Fitting a nanobody to a response regulator

How does a binder grip a surface that is largely greasy, yet edged with polar groups that would be content in water? It has to cover the hydrocarbon closely without stranding a charge or a hydrogen-bonding group. That is the problem posed by this site on a response regulator from Mucilaginibacter, and our binder is a nanobody. All structures and outcomes here are computed, not measured, so every effect on binding is a prediction.

The target sequence: MKNRILLIDDDKLTLSITSLILEKRGYVIKRHERVEGIYDAIEEFEPHLIILDARLPDGDGREVCRDIKLNTNLQHIQVIMCSGLMDIMESYNQQGPPDGVIPRPFDMDQFLNLIHNKLPLAA

The starting nanobody: EVQLAESGGGLVEPGGSLRLSCAASGRISSIRYMGWGRQAPGKQRELVATIFDEGITYYVDSVKGRFTISRDNAKNTVYLQMNSLKPEDTAVYYCNANAVLSDGNSSSSWGQGTQVTVSS

Modelled complex:
Amino acid sequence: MKNRILLIDDDKLTLSITSLILEKRGYVIKRHERVEGIYDAIEEFEPHLIILDARLPDGDGREVCRDIKLNTNLQHIQVIMCSGLMDIMESYNQQGPPDGVIPRPFDMDQFLNLIHNKLPLAA
Amino acid sequence: EVQLAESGGGLVEPGGSLRLSCAASGRISSIRYMGWGRQAPGKQRELVATIFDEGITYYVDSVKGRFTISRDNAKNTVYLQMNSLKPEDTAVYYCNANAVLSDGNSSSSWGQGTQVTVSS
């Protein structure tokens, strides 16, 4: 069983490049571009990990992170915030903080290591 | 609350090096990040370098390749190795940290600052 990663970011080029790299590493990827529809995507895809940008066209991804981590039905999902430095630092000051963060721009090796460490489940 | 103790600032010639240290203390359960900001006279404080839990690093563009952030987890201490220093690096350098305390609360702190002066 392959680990499932939901990528939430409104930048289509970033999504395409990141998806290709992660798929080459054996992950199953679903893309999503806004706050609207996230919970339907979670229900349908059942991700093990969500990689989430703070700045989405219709809302704040940090609030989505908070709501997931405070929801007893969803809090098992690992959430990594991937955003500008200040946005990710501020996400640690909220209730329901992320399980990990990676600032943009990021080192690809650091990014892949963080993902691997958050998904210790056997393949 | 987290207390931060900075050291290592000073006066140095252009092209020289300095190493800053910052030790975090208090009732700390874990550290989410430690790092450095700087403030030059008449300017806003800017973030310079940060090291997150799991070793992920960030650098502002103006210092990439010249500054290196590192951490000693056993001592809750962060270091900033500053090489090839330029006059525009002159600033007060502040340590910052975000930690989970033993009571489960988060604490975000800045240090008192250490002066770095680069002049010919």

Numbering runs sequentially along each chain, with no antibody scheme. Each round makes a replacement in the working design, the best so far.

We begin in the binder's CDR1, where Arg32 lies against the target's Tyr92 and hydrogen-bonds to its backbone. If I put glutamate in place of Arg32, does predicted binding go down? Yes, it drops, and we keep arginine. Glutamate still touches Tyr92 but loses the hydrogen bond, and its negative charge may be a poor neighbor for an electron-rich ring and a backbone carbonyl.

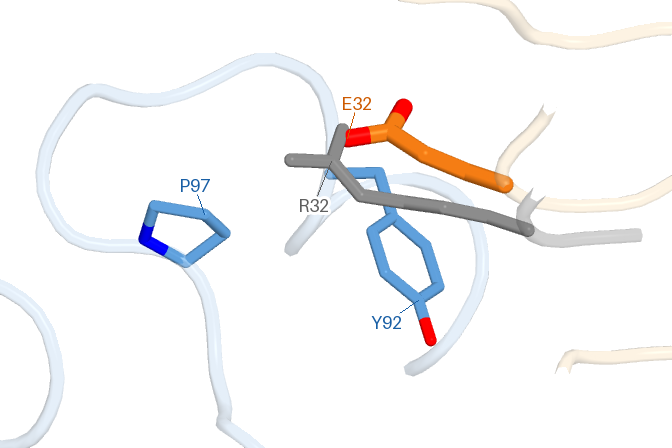
Glutamate in place of Arg32 near the target's Tyr92 and Pro97, with the old side chain gray, the new one orange and target residues blue. The close-ups each come from a single predicted structure, whose polar contacts are dashed; only those that persist from model to model count as bonds in the text.

In CDR2, the binder's Tyr58 rests on the target's Leu85 and Pro103. Does lysine in place of Tyr58 strengthen the modeled hold? No, it weakens, so tyrosine stays. Lysine keeps both contacts and hydrogen-bonds to the backbone of Pro105. Elsewhere, the binder's Leu47 and Thr50 slip off Leu85 and Met89, and its Glu54 trades a salt bridge with Lys118 for a backbone bond to Val101. A thin, flexible chain probably supports this region less well than a ring.

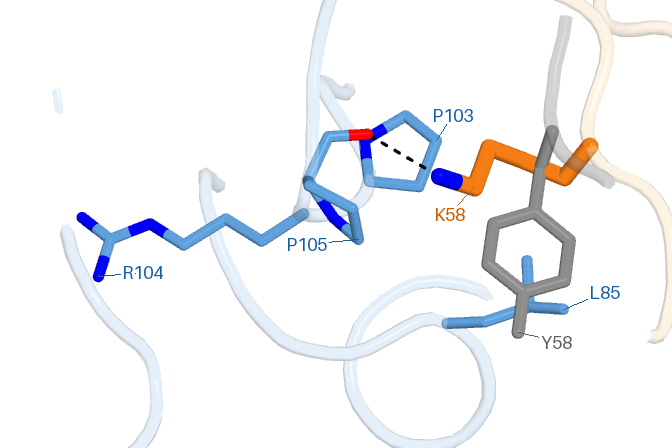
Lysine in place of Tyr58, with the target's Leu85, Pro103, Arg104 and Pro105.

Nearby, the binder's Ile56 nestles among the target's Ile102, Pro103, Gln110 and Leu114. Does tyrosine in place of Ile56 leave predicted affinity intact? No, affinity falls. Tyrosine misses Leu114, and its neighbors shift: the binder's Phe52 leaves Pro103 for Met89, Leu47 and Thr50 lose contacts, and Glu54 gains hydrogen bonds to Tyr92 and Val101. The ring seems to fit only by disturbing the packing around it.

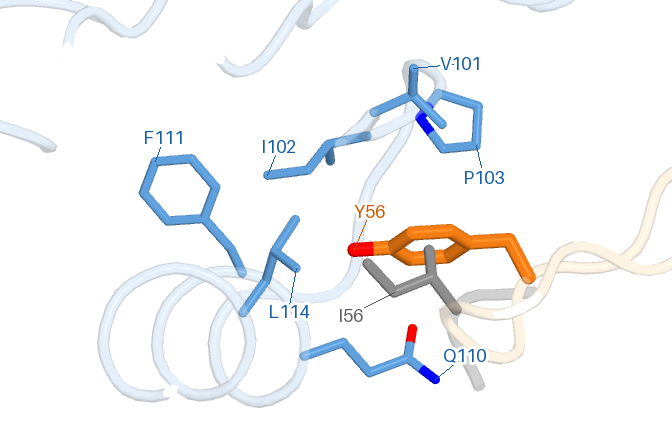
Tyrosine in place of Ile56, with the target's Val101, Ile102, Pro103, Gln110, Phe111 and Leu114.

Now take leucine in place of Ile56, an isomer offered to the same hollow. Which is expected to bind more strongly, the variant or the working design? The working design, by a wide margin. The variant has no reliable modeled pose, so we have no contacts to read. Leucine branches farther from the backbone, which suggests that shape matters here beyond greasiness.

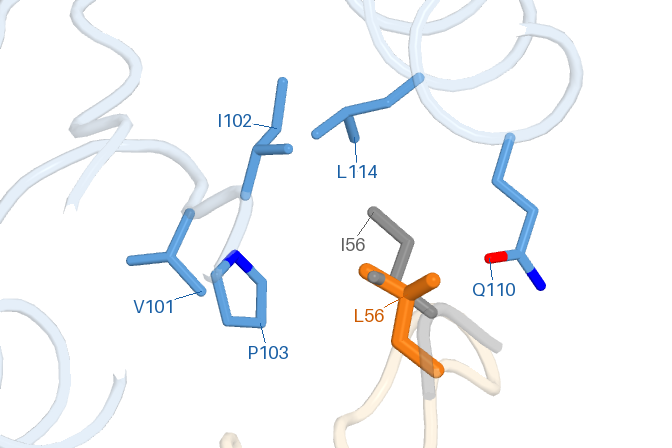
Leucine in place of Ile56, with the target's Val101, Ile102, Pro103, Gln110 and Leu114.

Suppose I claim that leucine in place of Tyr58, over the target's Leu85 and Pro103, makes a better binder. Do you agree? The prediction disagrees: it is far worse, and no trustworthy pose emerges. Leucine is hydrophobic, but perhaps too short and too narrow to do a ring's work.

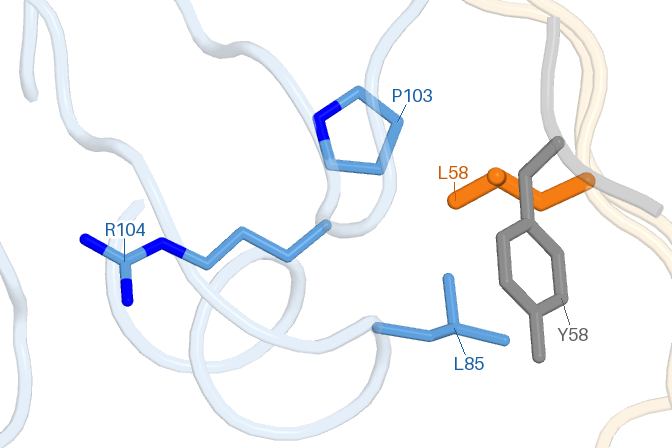
Leucine in place of Tyr58, with the target's Leu85, Pro103 and Arg104.

Were the binder to carry tryptophan in place of Tyr58, facing that same pair, how would it fare? It is predicted to do better, and it becomes the working design. The partners are still Leu85 and Pro103. The broader ring plausibly covers them more fully, and proline stacks well on aromatic faces.

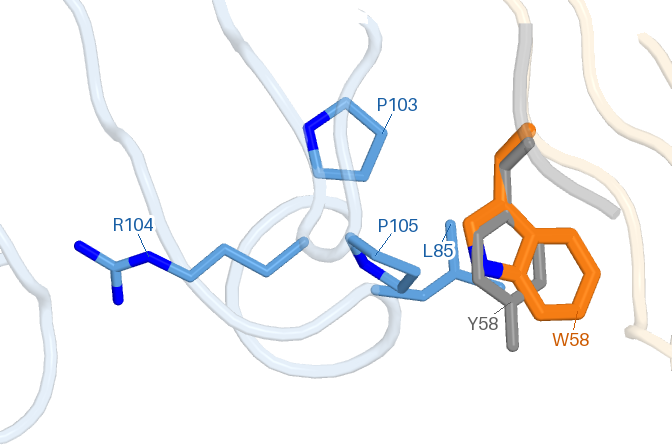
Tryptophan in place of Tyr58, with the target's Leu85, Pro103, Arg104 and Pro105.

Return to the binder's Arg32, with its packing and backbone hydrogen bond at the target's Tyr92. If I put histidine in place of Arg32, does computed binding go down? No, it goes up, and we carry histidine forward. Like glutamate, it keeps the packing and loses the bond, so that bond is dispensable. A compact ring without negative charge may simply suit Tyr92 better.

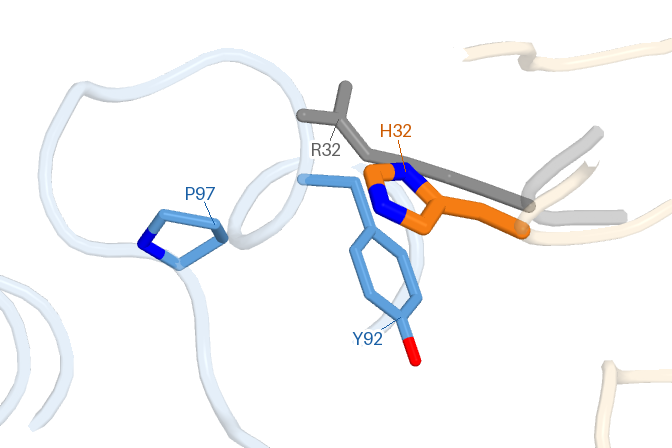
Histidine in place of Arg32, with the target's Tyr92 and Pro97.

In CDR3, the binder's Asn98 hydrogen-bonds to the target's Asn93. Does glutamate in place of Asn98 tighten the predicted grip? No, it loosens, so asparagine remains. Glutamate only brushes Tyr92 and Asn93, and the binder's Ser106 loses a hydrogen bond to the backbone of Tyr92. An amide can both donate and accept hydrogen bonds, whereas this longer carboxylate can only accept, which may spoil the pairing.

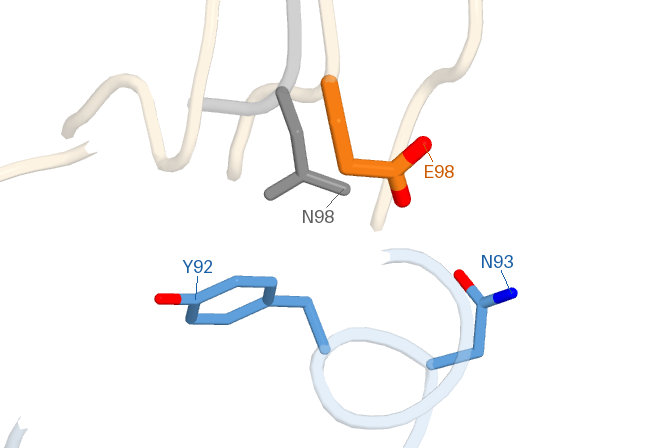
Glutamate in place of Asn98, with the target's Tyr92 and Asn93.

The binder's Tyr33, in CDR1, spans the target's Met89 and Tyr92. Does valine in place of Tyr33 preserve modeled affinity? No, it falls sharply. Valine touches only Tyr92, the binder's Leu47 also loses Met89, and Ser106 again loses its bond. A small side chain apparently leaves the methionine uncovered.

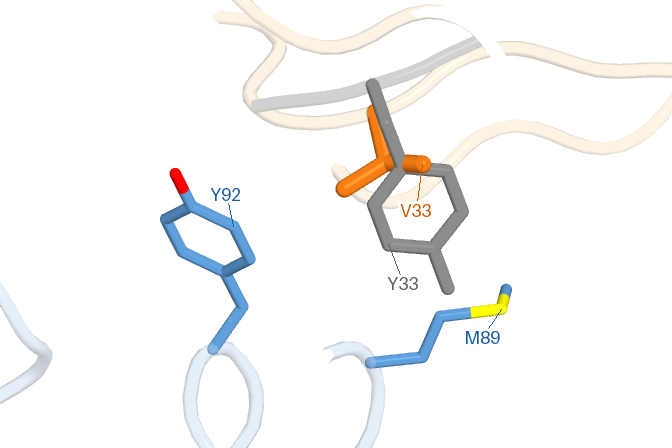
Valine in place of Tyr33, with the target's Met89 and Tyr92.

The binder's Glu54, in CDR2, leans on the target's Leu114 and forms a salt bridge with Lys118. Rank aspartate in place of Glu54 against the working design: which comes out stronger? The working design is predicted to be much stronger. Aspartate keeps Leu114 but gives up the bridge and hydrogen-bonds to the backbone of Val101. Being a carbon shorter, it probably cannot carry its charge out to the polar rim.

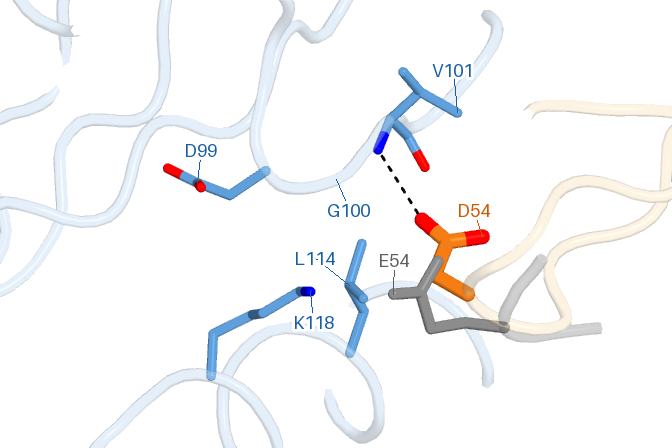
Aspartate in place of Glu54, with the target's Asp99, Gly100, Val101, Leu114 and Lys118.

Here is another claim: alanine in place of Ile56, amid the target's Ile102, Pro103, Gln110 and Leu114, improves the binder. Agree or disagree? Disagree, for predicted binding is far worse. Alanine merely grazes Val101, Pro103 and Gln110, and its methyl group presumably leaves the hollow mostly empty.

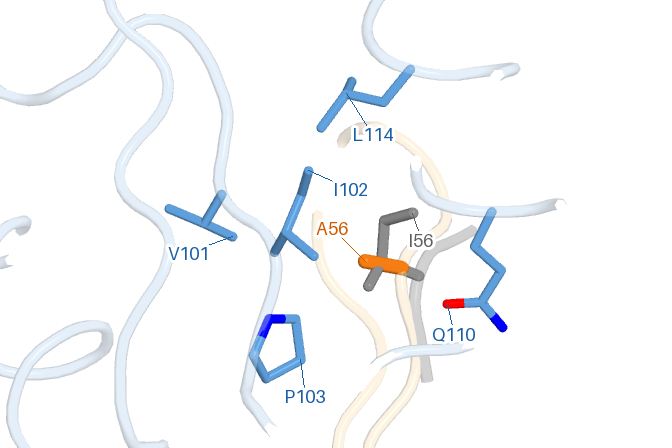
Alanine in place of Ile56, with the target's Val101, Ile102, Pro103, Gln110 and Leu114.

How would the binder fare with tryptophan in place of Tyr33, the ring across the target's Met89 and Tyr92? It is predicted to be about on par, so we keep tyrosine. Tryptophan touches the same residues. Either ring seems large enough to span them, with nothing gained from extra area.

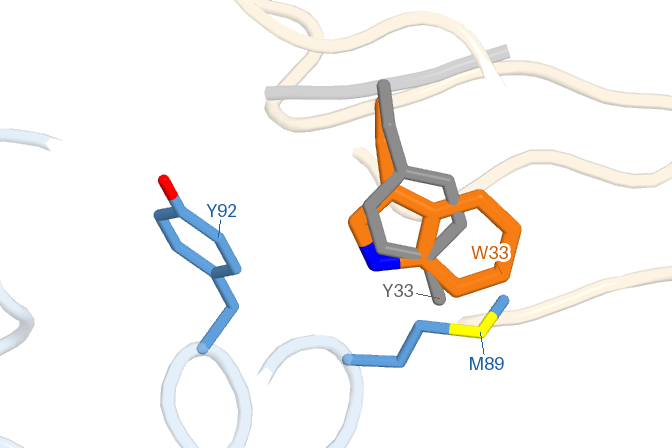
Tryptophan in place of Tyr33, with the target's Met89 and Tyr92.

The working design now covers the target's Leu85 and Pro103 with Trp58. If I introduce leucine in place of Trp58, does predicted binding go down? Yes, steeply, and no dependable pose is found. Histidine at binder position 32 does not appear to make up for the missing ring.

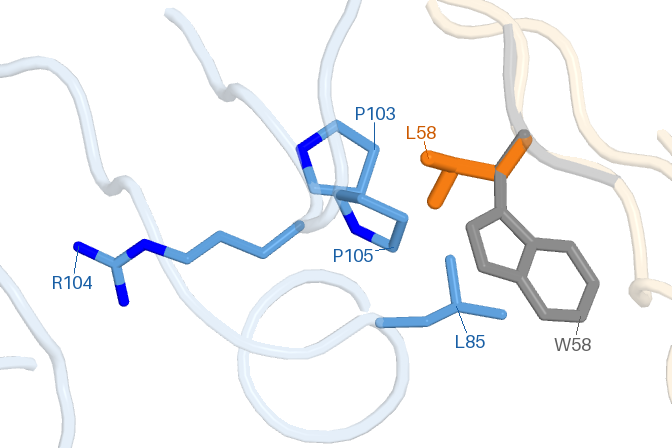
Leucine in place of Trp58, laid onto the earlier design's pose, with the target's Leu85, Pro103, Arg104 and Pro105.

The binder's Gly55, in CDR2, makes only glancing contact with the target's Gln110. Does lysine in place of Gly55 strengthen the computed hold? No, it stays roughly where it was, and glycine is retained. The new residue hydrogen-bonds to Gln110 through its backbone, so the side chain probably contributes little. The binder's Glu54 swaps its Lys118 salt bridge for a hydrogen bond to Asn117, suggesting that either rim partner will serve.

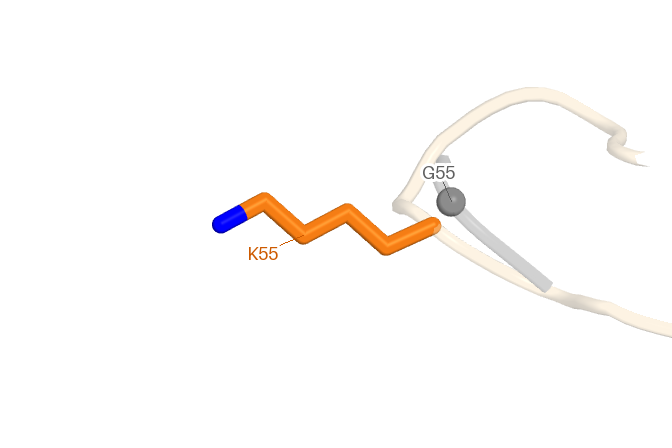
Lysine in place of Gly55, with no target residue near enough to be drawn.

In the working design, Thr50 of CDR2 scarcely reaches the target's Met89. Does tyrosine in place of Thr50 leave predicted affinity unchanged? No, affinity increases, and this becomes the working design. Tyrosine packs against Met89. It likely fills space that threonine left open, and methionine's polarizable sulfur sits comfortably beside aromatic rings.

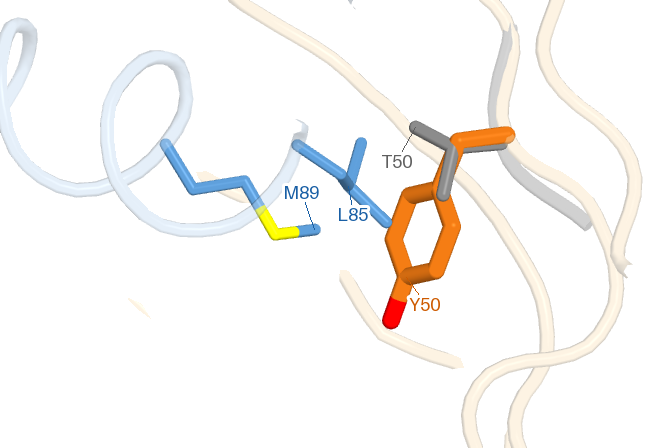
Tyrosine in place of Thr50, with the target's Leu85 and Met89.

With Tyr50 installed, consider again leucine in place of Trp58, the ring on the target's Leu85 and Pro103. Which version is expected to bind more strongly? The working design, by far. Once more the variant yields no credible pose, so added packing on Met89 does not seem to substitute for this ring.

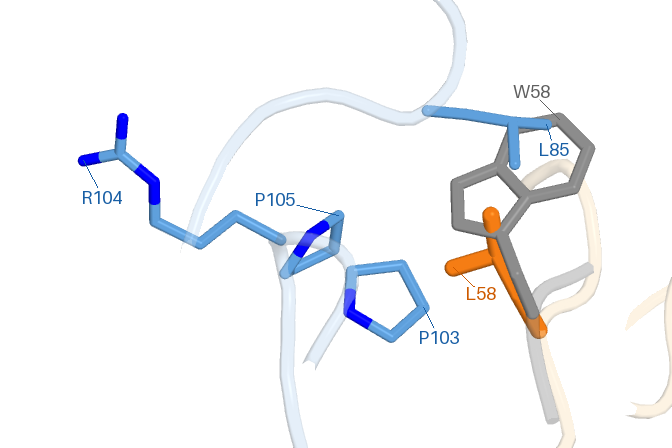
Leucine in place of Trp58 in the Tyr50 design, with the target's Leu85, Pro103, Arg104 and Pro105.

Now I claim that threonine in place of Ile56, against the target's Ile102, Pro103, Gln110 and Leu114, gives a better binder. Would you agree? The prediction says it binds worse, so isoleucine stays. Threonine loses that packing and hydrogen-bonds to the backbone of Val101. It branches as isoleucine does, but a polar bond apparently cannot repay the lost hydrophobic fit.

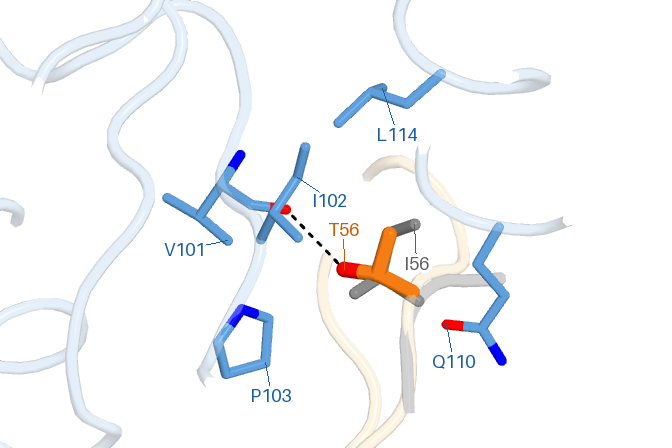
Threonine in place of Ile56, with the target's Val101, Ile102, Pro103, Gln110 and Leu114.

The best design therefore carries His32, Tyr50 and Trp58. Its interface is modeled with confidence, and it is predicted to bind far better than the starting nanobody.

The final sequence: EVQLAESGGGLVEPGGSLRLSCAASGRISSIHYMGWGRQAPGKQRELVAYIFDEGITWYVDSVKGRFTISRDNAKNTVYLQMNSLKPEDTAVYYCNANAVLSDGNSSSSWGQGTQVTVSS

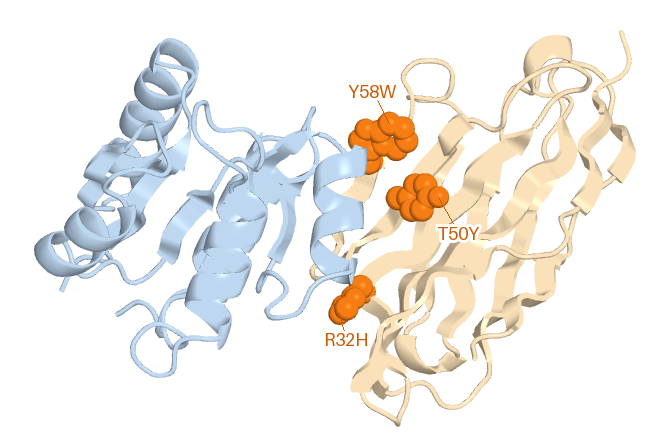
The whole final complex, with the target pale blue, the binder pale orange and the side chains that differ from the start as orange spheres.

So what does this target want? The predictions favor aromatic rings over its exposed hydrophobic residues: tryptophan at binder position 58 for Leu85 and Pro103, tyrosine at 50 for Met89, tyrosine or tryptophan at 33 for Met89 and Tyr92, and histidine at 32 for Tyr92. They favor isoleucine at 56 over everything else tried in the hollow by Ile102 and Leu114. The binder's Phe52 and framework Leu47 complete the hydrophobic cover, though neither was varied.

At the edges, the predictions favor glutamate at binder position 54, long enough to reach the target's Asn117 or Lys118, and asparagine at 98 to pair with Asn93. The binder's Gly55 and Thr57 hydrogen-bond to Gln110, and position 55 tolerates lysine. The predictions argue against giving up the rings at 33 and 58, reshaping 56, shortening 54, or putting glutamate at 32 or 98. In these models, a new hydrogen bond does not make up for lost packing.